Swaps in an antibody Fv against ribonuclease P protein component 4

The starting design was an antibody Fv that sat across a mostly helical face of ribonuclease P protein component 4 from Saccharolobus islandicus. The structures and binding effects described here, however plausible, were predicted and never measured.

Target: MRIKNKIKKRIIELIELAYITARKGDLELAREYIKLAEMYSRKGRIKIPLKYKRMFCRKCYTPLITGVTERRRIRSKILIRTCLICNWQRRYVLSRNKGSNKEN

Starting design: VH: QVQLVQSGAEVKKPGASVKVSCKASGYTFKIAFMHWVRQAPGQGLEWMGRISPEVGSAKYAPRLQDRVTMTRDTSTSTVYMELSSLRSEDTAVYYCARDEYTIDENKEDKLYWGQGTTVTVSS VL: DVVMTQSPLSLPVTLGQPASISCKSSQSLLSSDGINYLNWFQQRPGQSPRRLIYKASNRASGVPDRFSGSGSGTDFTLKISRVEAEDVGVYYCMQDVQLPYTFGQGTRLEIK

The predicted pose of the binder on its target:
Amino acid sequence: MRIKNKIKKRIIELIELAYITARKGDLELAREYIKLAEMYSRKGRIKIPLKYKRMFCRKCYTPLITGVTERRRIRSKILIRTCLICNWQRRYVLSRNKGSNKEN
Amino acid sequence: QVQLVQSGAEVKKPGASVKVSCKASGYTFKIAFMHWVRQAPGQGLEWMGRISPEVGSAKYAPRLQDRVTMTRDTSTSTVYMELSSLRSEDTAVYYCARDEYTIDENKEDKLYWGQGTTVTVSS
Amino acid sequence: DVVMTQSPLSLPVTLGQPASISCKSSQSLLSSDGINYLNWFQQRPGQSPRRLIYKASNRASGVPDRFSGSGSGTDFTLKISRVEAEDVGVYYCMQDVQLPYTFGQGTRLEIK
């Protein structure tokens, strides 16, 4: 339990560091930090919280920075997020029940 | 308190290589970048590159990337900078610097410097 | 590469008087997060560099309040409101918005 909490904290820190690294322009290193976080999650069987899973492209592992590495559009109550590096898209149905995206 | 201790001064001949070490101590579990910066006598500062000690990945200044290699040893908390095919122009003080990441955006990212290592390249 | 140009390169100042150092970058240092990634360093004779200012205008820990940074985009200024004897040294601006990170040429501050 205490070791899993430390590993979970490490995973979150790596994803946040990847975001900062990407904002500074080093997308290659940022992707390496995301891959490392994913590896710790798989080996430790520790789920990455959804908030942090949404911070990077699931195809190319680039941190998603709106207006820089991703574009967001809303069409007919659907949020469309597009990774500008690899053009991968994710669609989210905007739910009235929670007032937020289903994946949020 | 974080301390960075570098290896001692070196005298080299042109064409040789030099490997400078930088050992970090006094820090807790933190994610950081380790930078190398050099300064030729009477000259300004030149960024040489950085390494992520956690990942082992390095990025180099384009001017130097064919001659510089940065590595780390996680068991000793030490990073290394090796510069090959030395020229007289590589005579400089070589600094390591530790840039610590903080999640709290209201706090300063801490930056620590080593004492410097003088490398002299002469025939 | 982002070229960082400082002026003046030599700055003789009378004790107690203000000093101002300009740093211009060849490209904007304003990142997508709204932050200018511009640092100011001081190097006293015989010492390692010391950061004075980060993110264009934030004073680093332990730096006296007579030091201030300002500017945005491509034009930045370091000001010393009242120069003291201990301020002698070389001052560098540095950008860390994109690789490779680059320094200005340095400004040597001397007491007249």

Numbering ran sequentially along each chain, with no antibody scheme. The heavy chain lay against target L14, L17, I20, L29 and Y33, with salt bridges from heavy E54 to target R10 and from heavy R50 to target D26. The light chain gathered around target R23 and K24. Each mutant was made from the best design so far, called the working design, and its swaps were dropped unless noted as kept.

1. Heavy I31->L/heavy S57->K/light S31->R/light D33->Y. Heavy I31 had rested on target R10, E13, L14 and L17, and heavy S57 had grazed target L29 and E32. Both light residues had engaged target R23. Predicted affinity was flagged as up, and the swaps were kept. Heavy L31 lost target R10, while heavy K57 formed a salt bridge with target E32. Light R31 hydrogen-bonded to the target backbone at R23 and K24, and light Y33 bonded to it at R23 while covering target I65 and V68. Any of the added contacts could have contributed.

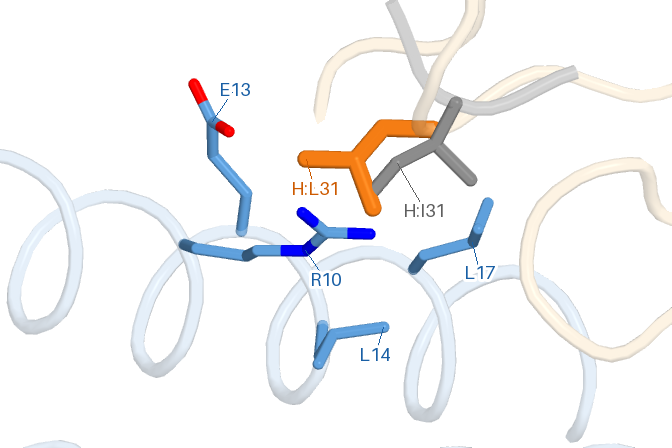
Heavy I31->L beside target R10, E13, L14 and L17, with the old side chain gray, the new one orange and target residues blue. Here and below, any dashes link polar atoms that lie close in one sampled model; the description keeps to bonds found in a majority of the models.

2. Heavy S52->I/heavy I103->T/light L99->T. Heavy S52 had hydrogen-bonded to target Y33, heavy I103 had leaned on target E16 and Y19, and light L99 had brushed target D26. With these swaps introduced, predicted affinity held steady. Heavy I52 stayed against the target without its hydrogen bond, heavy T103 gained one to target E16, and light T99 made no lasting contact. Gains and losses may have cancelled.

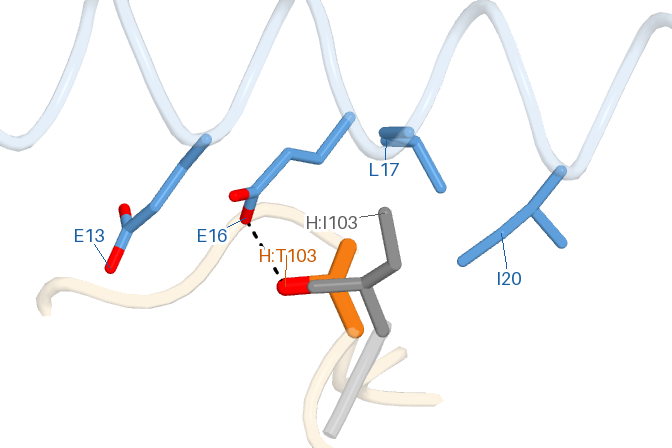
Heavy I103->T near target E13, E16, L17 and I20, with the old binder overlaid on the new pose.

3. Heavy A32->S/D99->G/T102->V. The old residues had only skimmed target L17, K24 and I20, respectively. This variant was predicted to bind about as well as the working design. Heavy S32 and V102 remained marginal and heavy G99 lost touch, suggesting that little of the interface had been at stake.

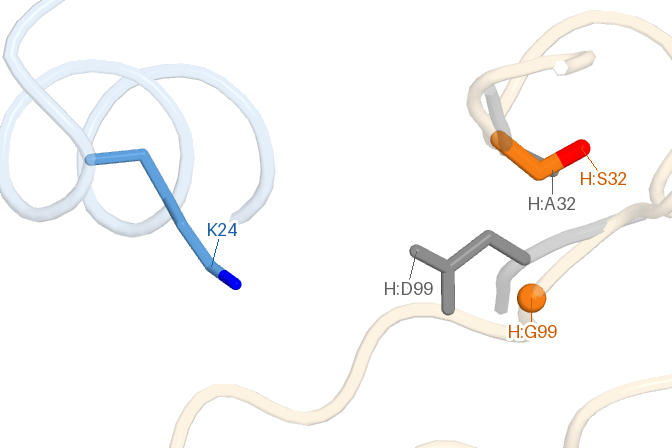
Heavy A32->S/D99->G with target K24.

4. Heavy K57->G/heavy Y101->L/light Y101->E. Heavy K57 had paired with target E32. Heavy Y101 had covered target I20 and hydrogen-bonded to target K24, which light Y101 had just reached. The swaps were computed to destabilize the complex severely. No reliable pose emerged, so new contacts could not be read. Removing a salt bridge and two aromatic rings may have cost too much, but no single swap could be blamed.

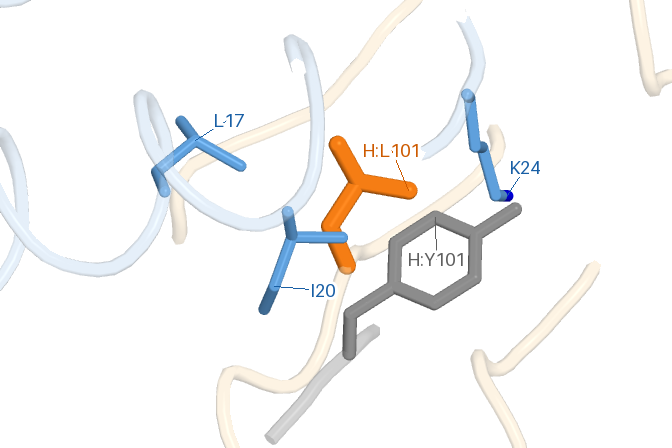
Heavy Y101->L with target L17, I20 and K24.

5. Heavy K30->N/E54->Y/T102->L/I103->L. Heavy K30 had lacked a steady partner, heavy E54 had met target R10 and L36, heavy T102 had grazed target I20, and heavy I103 had rested on target E16 and Y19. This binder was a far weaker predicted hit than the working design. It could not be placed with confidence. Loss of the salt bridge to target R10 and crowding by larger side chains were both possible causes.

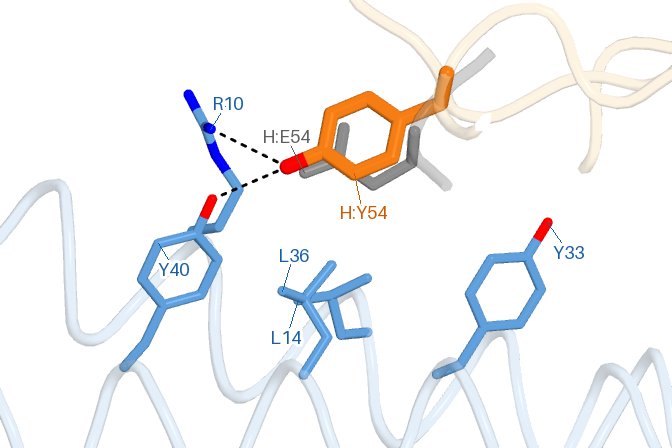
Heavy E54->Y among target R10, L14, Y33, L36 and Y40.

6. Heavy I103->F. The isoleucine, in the third heavy loop, had lain against target E16 and Y19. The predicted affinity flag stayed flat. The ring kept both contacts and also reached target I20 and M55. Elsewhere, heavy E54 lost its salt bridge and heavy L31 and F33 lost some packing, which may have offset the wider coverage.

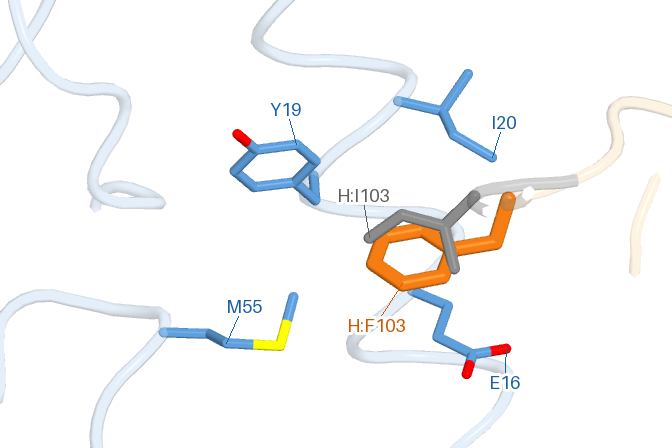
Heavy I103->F with target E16, Y19, I20 and M55.

7. Heavy E54->K. The glutamate, in the second heavy loop, had formed a salt bridge with target R10 and touched target L36. With lysine introduced, predicted affinity fell. There was no dependable pose to inspect, but putting a positive charge beside the target's arginine plausibly turned attraction into repulsion.

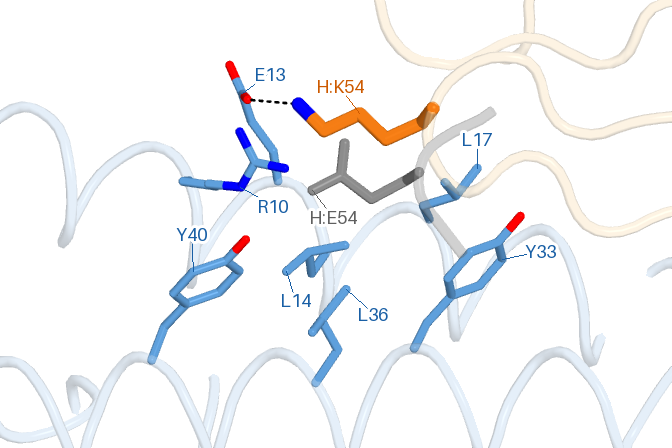
Heavy E54->K among target R10, E13, L14, L17, Y33, L36 and Y40.

8. Light Q98->D. The glutamine, in the third light loop, had made no lasting contact with the target. The variant was predicted to bind slightly better and became the working design. The aspartate made no lasting contact either, so contacts did not explain the gain. Longer-range attraction to target K24 was one possibility.

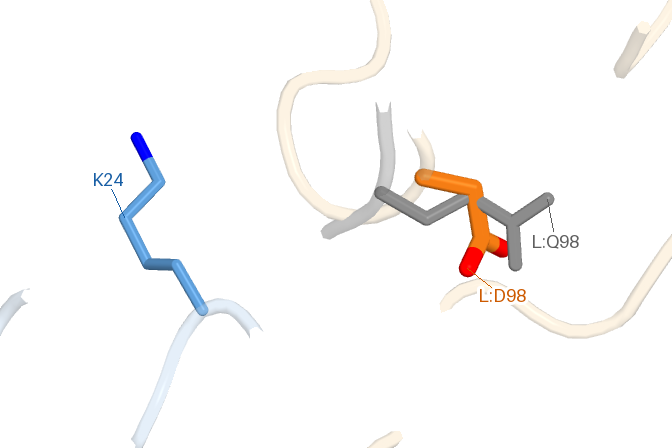
Light Q98->D with target K24.

9. Heavy I103->V. The isoleucine had pressed against target E16 and Y19. Shortening it was computed to destabilize the complex. Valine held target E16 but no longer reached target Y19, while heavy Y101 let go of target K24 and light R31 lost its bond to the backbone of target R23. Removing one carbon seemed to have loosened neighboring contacts too.

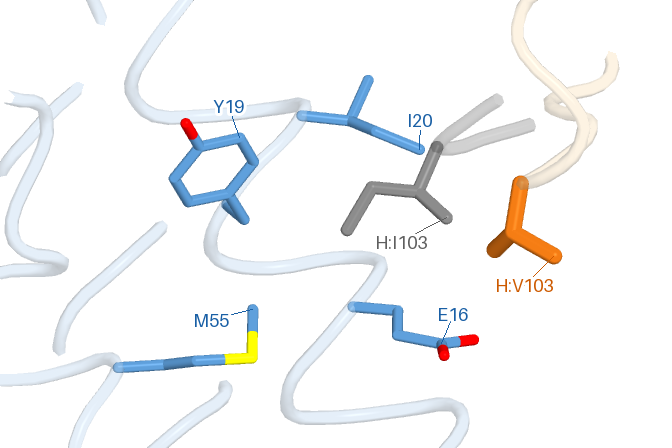
Heavy I103->V with target E16, Y19, I20 and M55.

10. Heavy K30->D/heavy L31->N/light R31->D. Heavy K30 had sat near the like-charged target R10, heavy L31 had touched target E13, and light R31 had bonded to the backbone of target R23. The mutant was modelled as a weaker hit than the working design. Yet heavy D30 and light D31 formed salt bridges with target R10 and R23, respectively, and heavy N31 added hydrogen bonds. These may not have repaid the cost of stripping water from polar groups, or of losing light Y33's backbone bond and light Y37's contact with target K24.

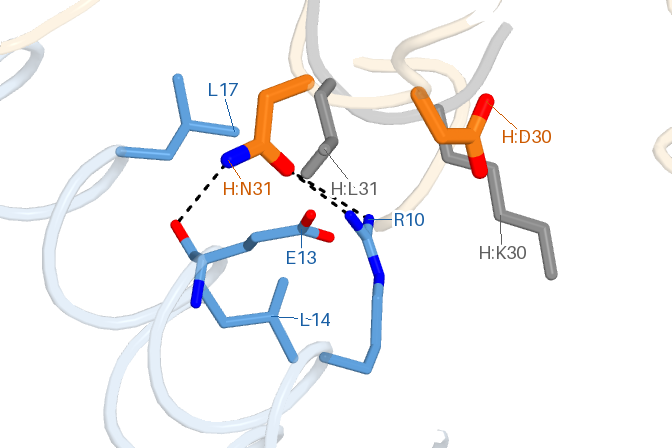
Heavy K30->D/L31->N with target R10, E13, L14 and L17.

11. Light Y33->E. The tyrosine had hydrogen-bonded to the backbone of target R23 and spread over target R23, I65 and V68. Predicted affinity was flagged as sharply down, and no trustworthy pose was found. The starting design had managed with aspartate here, so negative charge alone was an incomplete explanation. Loss of the ring's packing probably mattered, perhaps along with a poor fit for the longer acid.

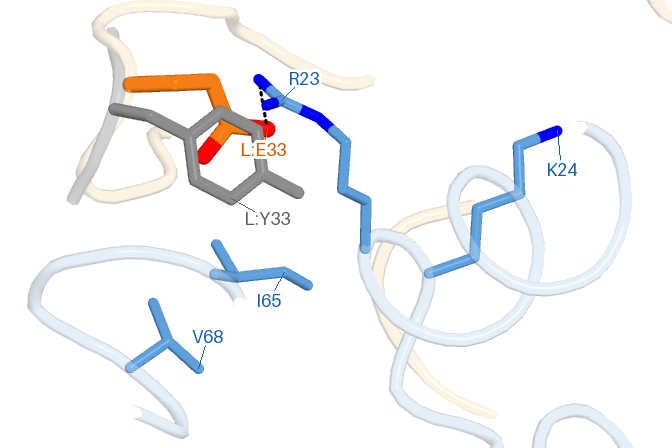
Light Y33->E with target R23, K24, I65 and V68.

12. Heavy T102->S. The threonine had only brushed target I20. With serine introduced, computed affinity fell. Serine brushed the same residue, so the direct contact did not explain the drop. Light Y37 lost its packing against target K24 and light K55 came near the like-charged target R23, hinting that the branched side chain had helped position the surrounding loops.

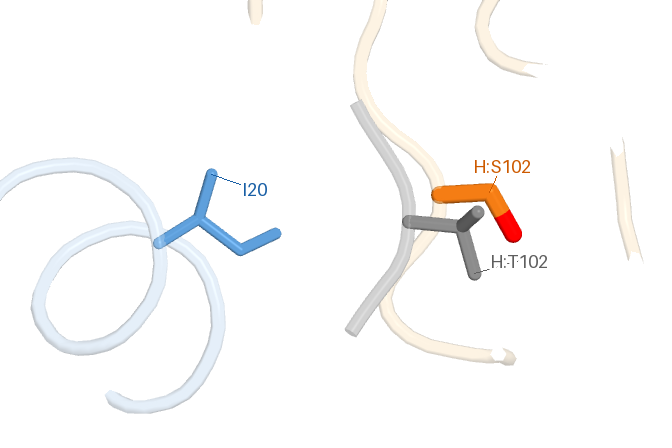
Heavy T102->S with target I20.

13. Heavy K30->D/T102->F/I103->A. Heavy K30 had been close to target R10, heavy T102 had skimmed target I20, and heavy I103 had covered target E16 and Y19. The variant was predicted to bind far worse. Its placement was too uncertain to give contacts. Adding bulk at heavy 102 while removing it at heavy 103 might have spoiled the loop's fit, though none of these swaps was tested alone.

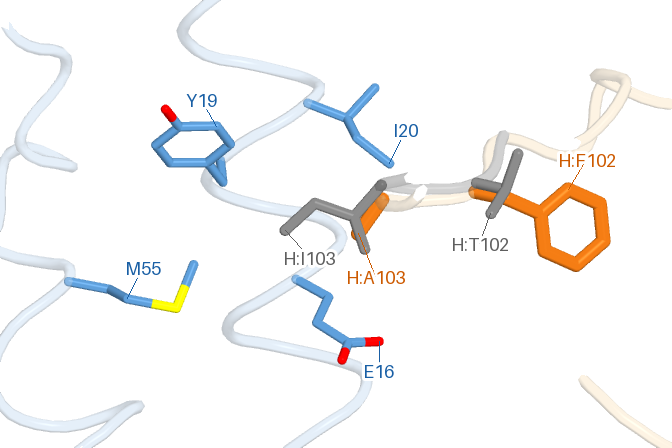
Heavy T102->F/I103->A with target E16, Y19, I20 and M55.

14. Heavy L31->K/E54->I/K57->T. Heavy L31 had touched target E13, while heavy E54 and K57 had formed salt bridges with target R10 and E32, respectively. The swaps left the predicted stability of the complex about unchanged. Heavy K31 only grazed target L17, heavy I54 kept the packing against target L14 and Y33, and heavy T57 hydrogen-bonded to target E32. Those contacts and a new salt bridge from heavy K30 to target E13 may have made up for the lost charge pairs.

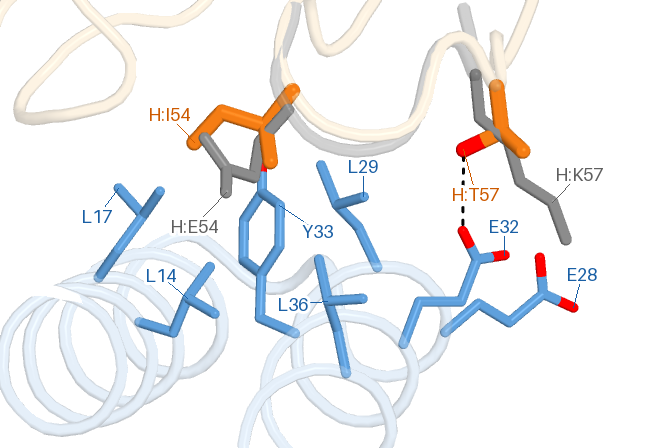
Heavy E54->I/K57->T among target L14, L17, E28, L29, E32, Y33 and L36.

15. Heavy V55->Y/heavy Y101->I/light S32->I. Heavy V55 had rested on target L29, E32 and Y33, heavy Y101 had held target I20 and K24, and light S32 had skimmed target G67 and V68. This binder was a weaker predicted hit than the working design. The pose shifted, and all three new residues found partners, including target R10 for heavy Y55, target R23 for heavy I101 and target R71 for light I32. However, heavy F33 and S52 left target L29, and heavy S52 lost its bond to target Y33. The shift apparently cost more than it gained.

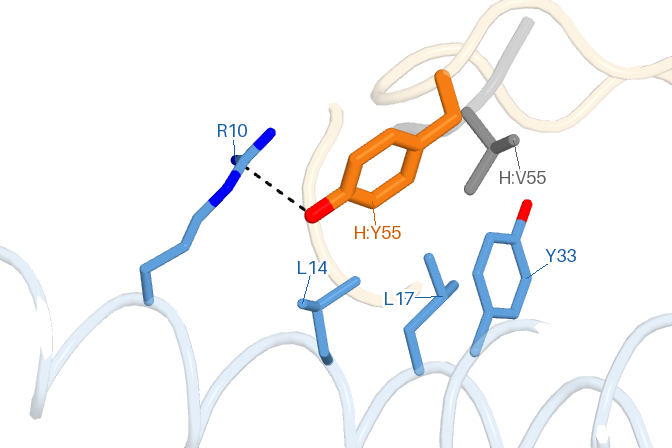
Heavy V55->Y near target R10, L14, L17 and Y33, with the old binder overlaid on the new pose.

16. Heavy F29->N/K30->R/I103->F. Heavy F29 had lacked a steady contact, heavy K30 had sat near target R10, and heavy I103 had leaned on target E16 and Y19. Predicted affinity was flagged as sharply up, and the swaps were kept. Heavy F103 added target M55, heavy R30 lay against target R10 despite their like charges, and heavy N29 stayed free. The phenylalanine alone had been neutral on an earlier background in mutant 6, so the gain probably depended on the other swaps or the combination. Contacts did not explain its size.

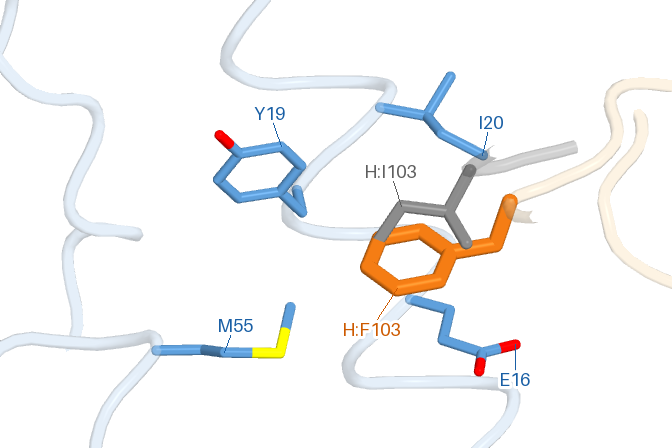
Heavy I103->F beside target E16, Y19, I20 and M55.

17. Light R31->V. The arginine had hydrogen-bonded to the target backbone at R23 and K24. With valine introduced, expected affinity fell. Valine made no stable contact, and light Y37 slipped off target K24. A short nonpolar side chain presumably could neither reach nor satisfy the exposed backbone at the end of this helix.

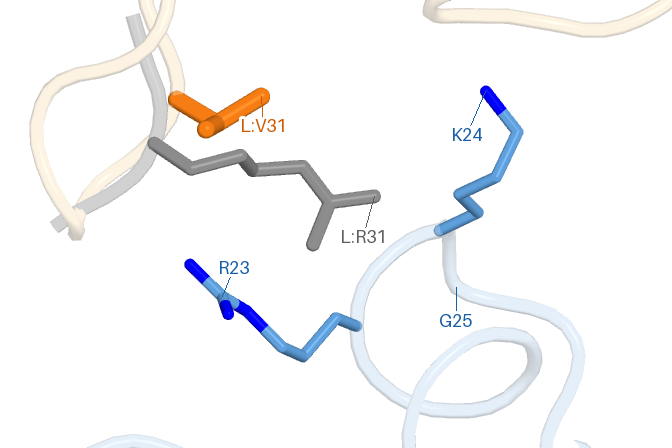
Light R31->V with target R23, K24 and G25.

18. Heavy R30->Y/F33->M/E54->D. Heavy R30 had lain against target R10, heavy F33 had covered target T21 and L29, and heavy E54 had met target R10 and Y33. The variant was predicted to bind better and became the working design. Heavy D54 kept the salt bridge and added target L14, while heavy Y30 and M33 made only glancing contacts. Light R31 lost its bond to the backbone of target R23. Less positive charge beside target R10, or a closer fit of the shorter acid, could have explained the gain.

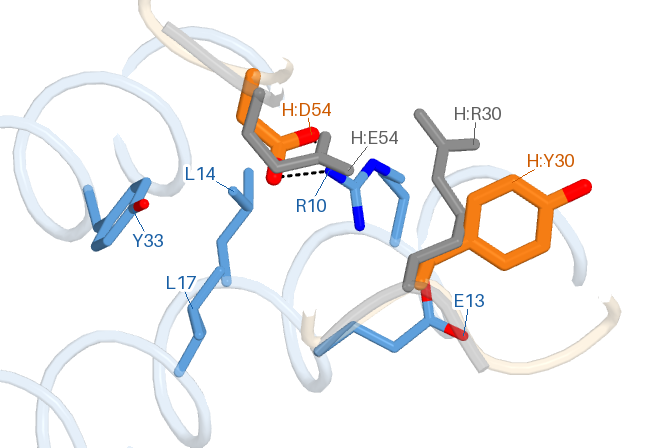
Heavy R30->Y/E54->D with target R10, E13, L14, L17 and Y33.

19. Heavy A32->W/R50->Y/V55->Y. Heavy A32 had grazed target L17 and Y33, heavy R50 had paired with target D26, and heavy V55 had rested on target Y33. The swaps left the modelled complex about as stable as before. Heavy W32 remained marginal, heavy Y50 hydrogen-bonded to target D26, and heavy Y55 reached target E13, L14, L17 and L36. The added packing seemed to be offset by lost polar links, including heavy S52 to target Y33 and heavy D54 to target R10.

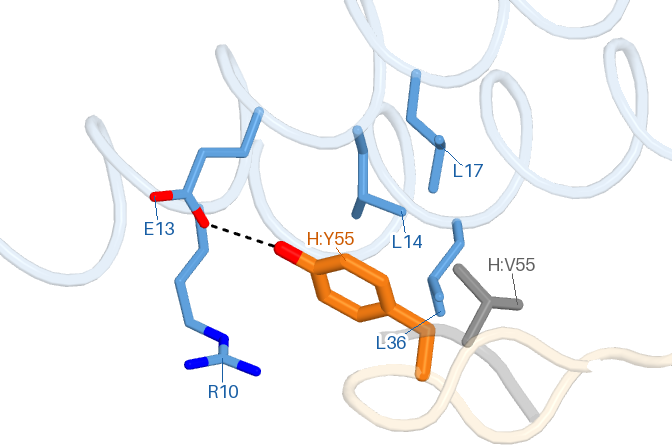
Heavy V55->Y near target R10, E13, L14, L17 and L36, with the old binder overlaid on the new pose.

The best design overall was mutant 18, which built on mutants 1, 8 and 16. It had a confidently modelled interface and was predicted to bind far better than the start. Its net swaps were heavy F29->N/K30->Y/I31->L/F33->M/E54->D/S57->K/I103->F and light S31->R/D33->Y/Q98->D.

Final design: VH: QVQLVQSGAEVKKPGASVKVSCKASGYTNYLAMMHWVRQAPGQGLEWMGRISPDVGKAKYAPRLQDRVTMTRDTSTSTVYMELSSLRSEDTAVYYCARDEYTFDENKEDKLYWGQGTTVTVSS VL: DVVMTQSPLSLPVTLGQPASISCKSSQSLLRSYGINYLNWFQQRPGQSPRRLIYKASNRASGVPDRFSGSGSGTDFTLKISRVEAEDVGVYYCMQDVDLPYTFGQGTRLEIK

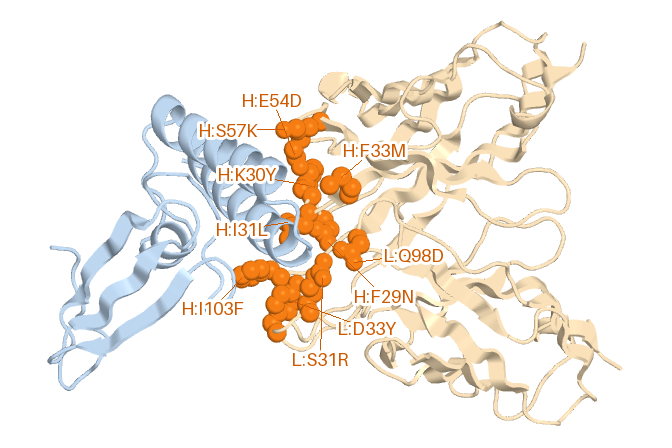
The whole final complex, with the target pale blue, the binder pale orange and side chains that differ from the start as orange spheres.

The predictions favored a binder that covered the target's helices with nonpolar and aromatic side chains: heavy L31 on target E13 and L17, heavy Y101 on target L17 and I20, and heavy F103 across target E16, Y19, I20 and M55. The small heavy S52 and V55 fitted against target Y33, the serine with a hydrogen bond. Complementary charges surrounded this patch, pairing heavy D54 with target R10, heavy R50 with target D26, heavy K57 with target E28 (earlier E32), and light D96 with target K24. Around target R23, the predictions preferred a hydrogen-bonding ring at light 33 and a long hydrogen-bond donor at light 31, although the latter was not among the final design's main contacts.

Single swaps argued against lysine at heavy 54, serine at heavy 102, valine at heavy 103 or light 31, and especially glutamate at light 33. Both mutants that replaced heavy Y101 also fared worse, though each carried other swaps. The heavy-chain salt bridges could be traded for other contacts at little predicted cost, and adding new ones did not ensure a gain. The predictions generally favored preserving the pose and the hold around target R23 and K24.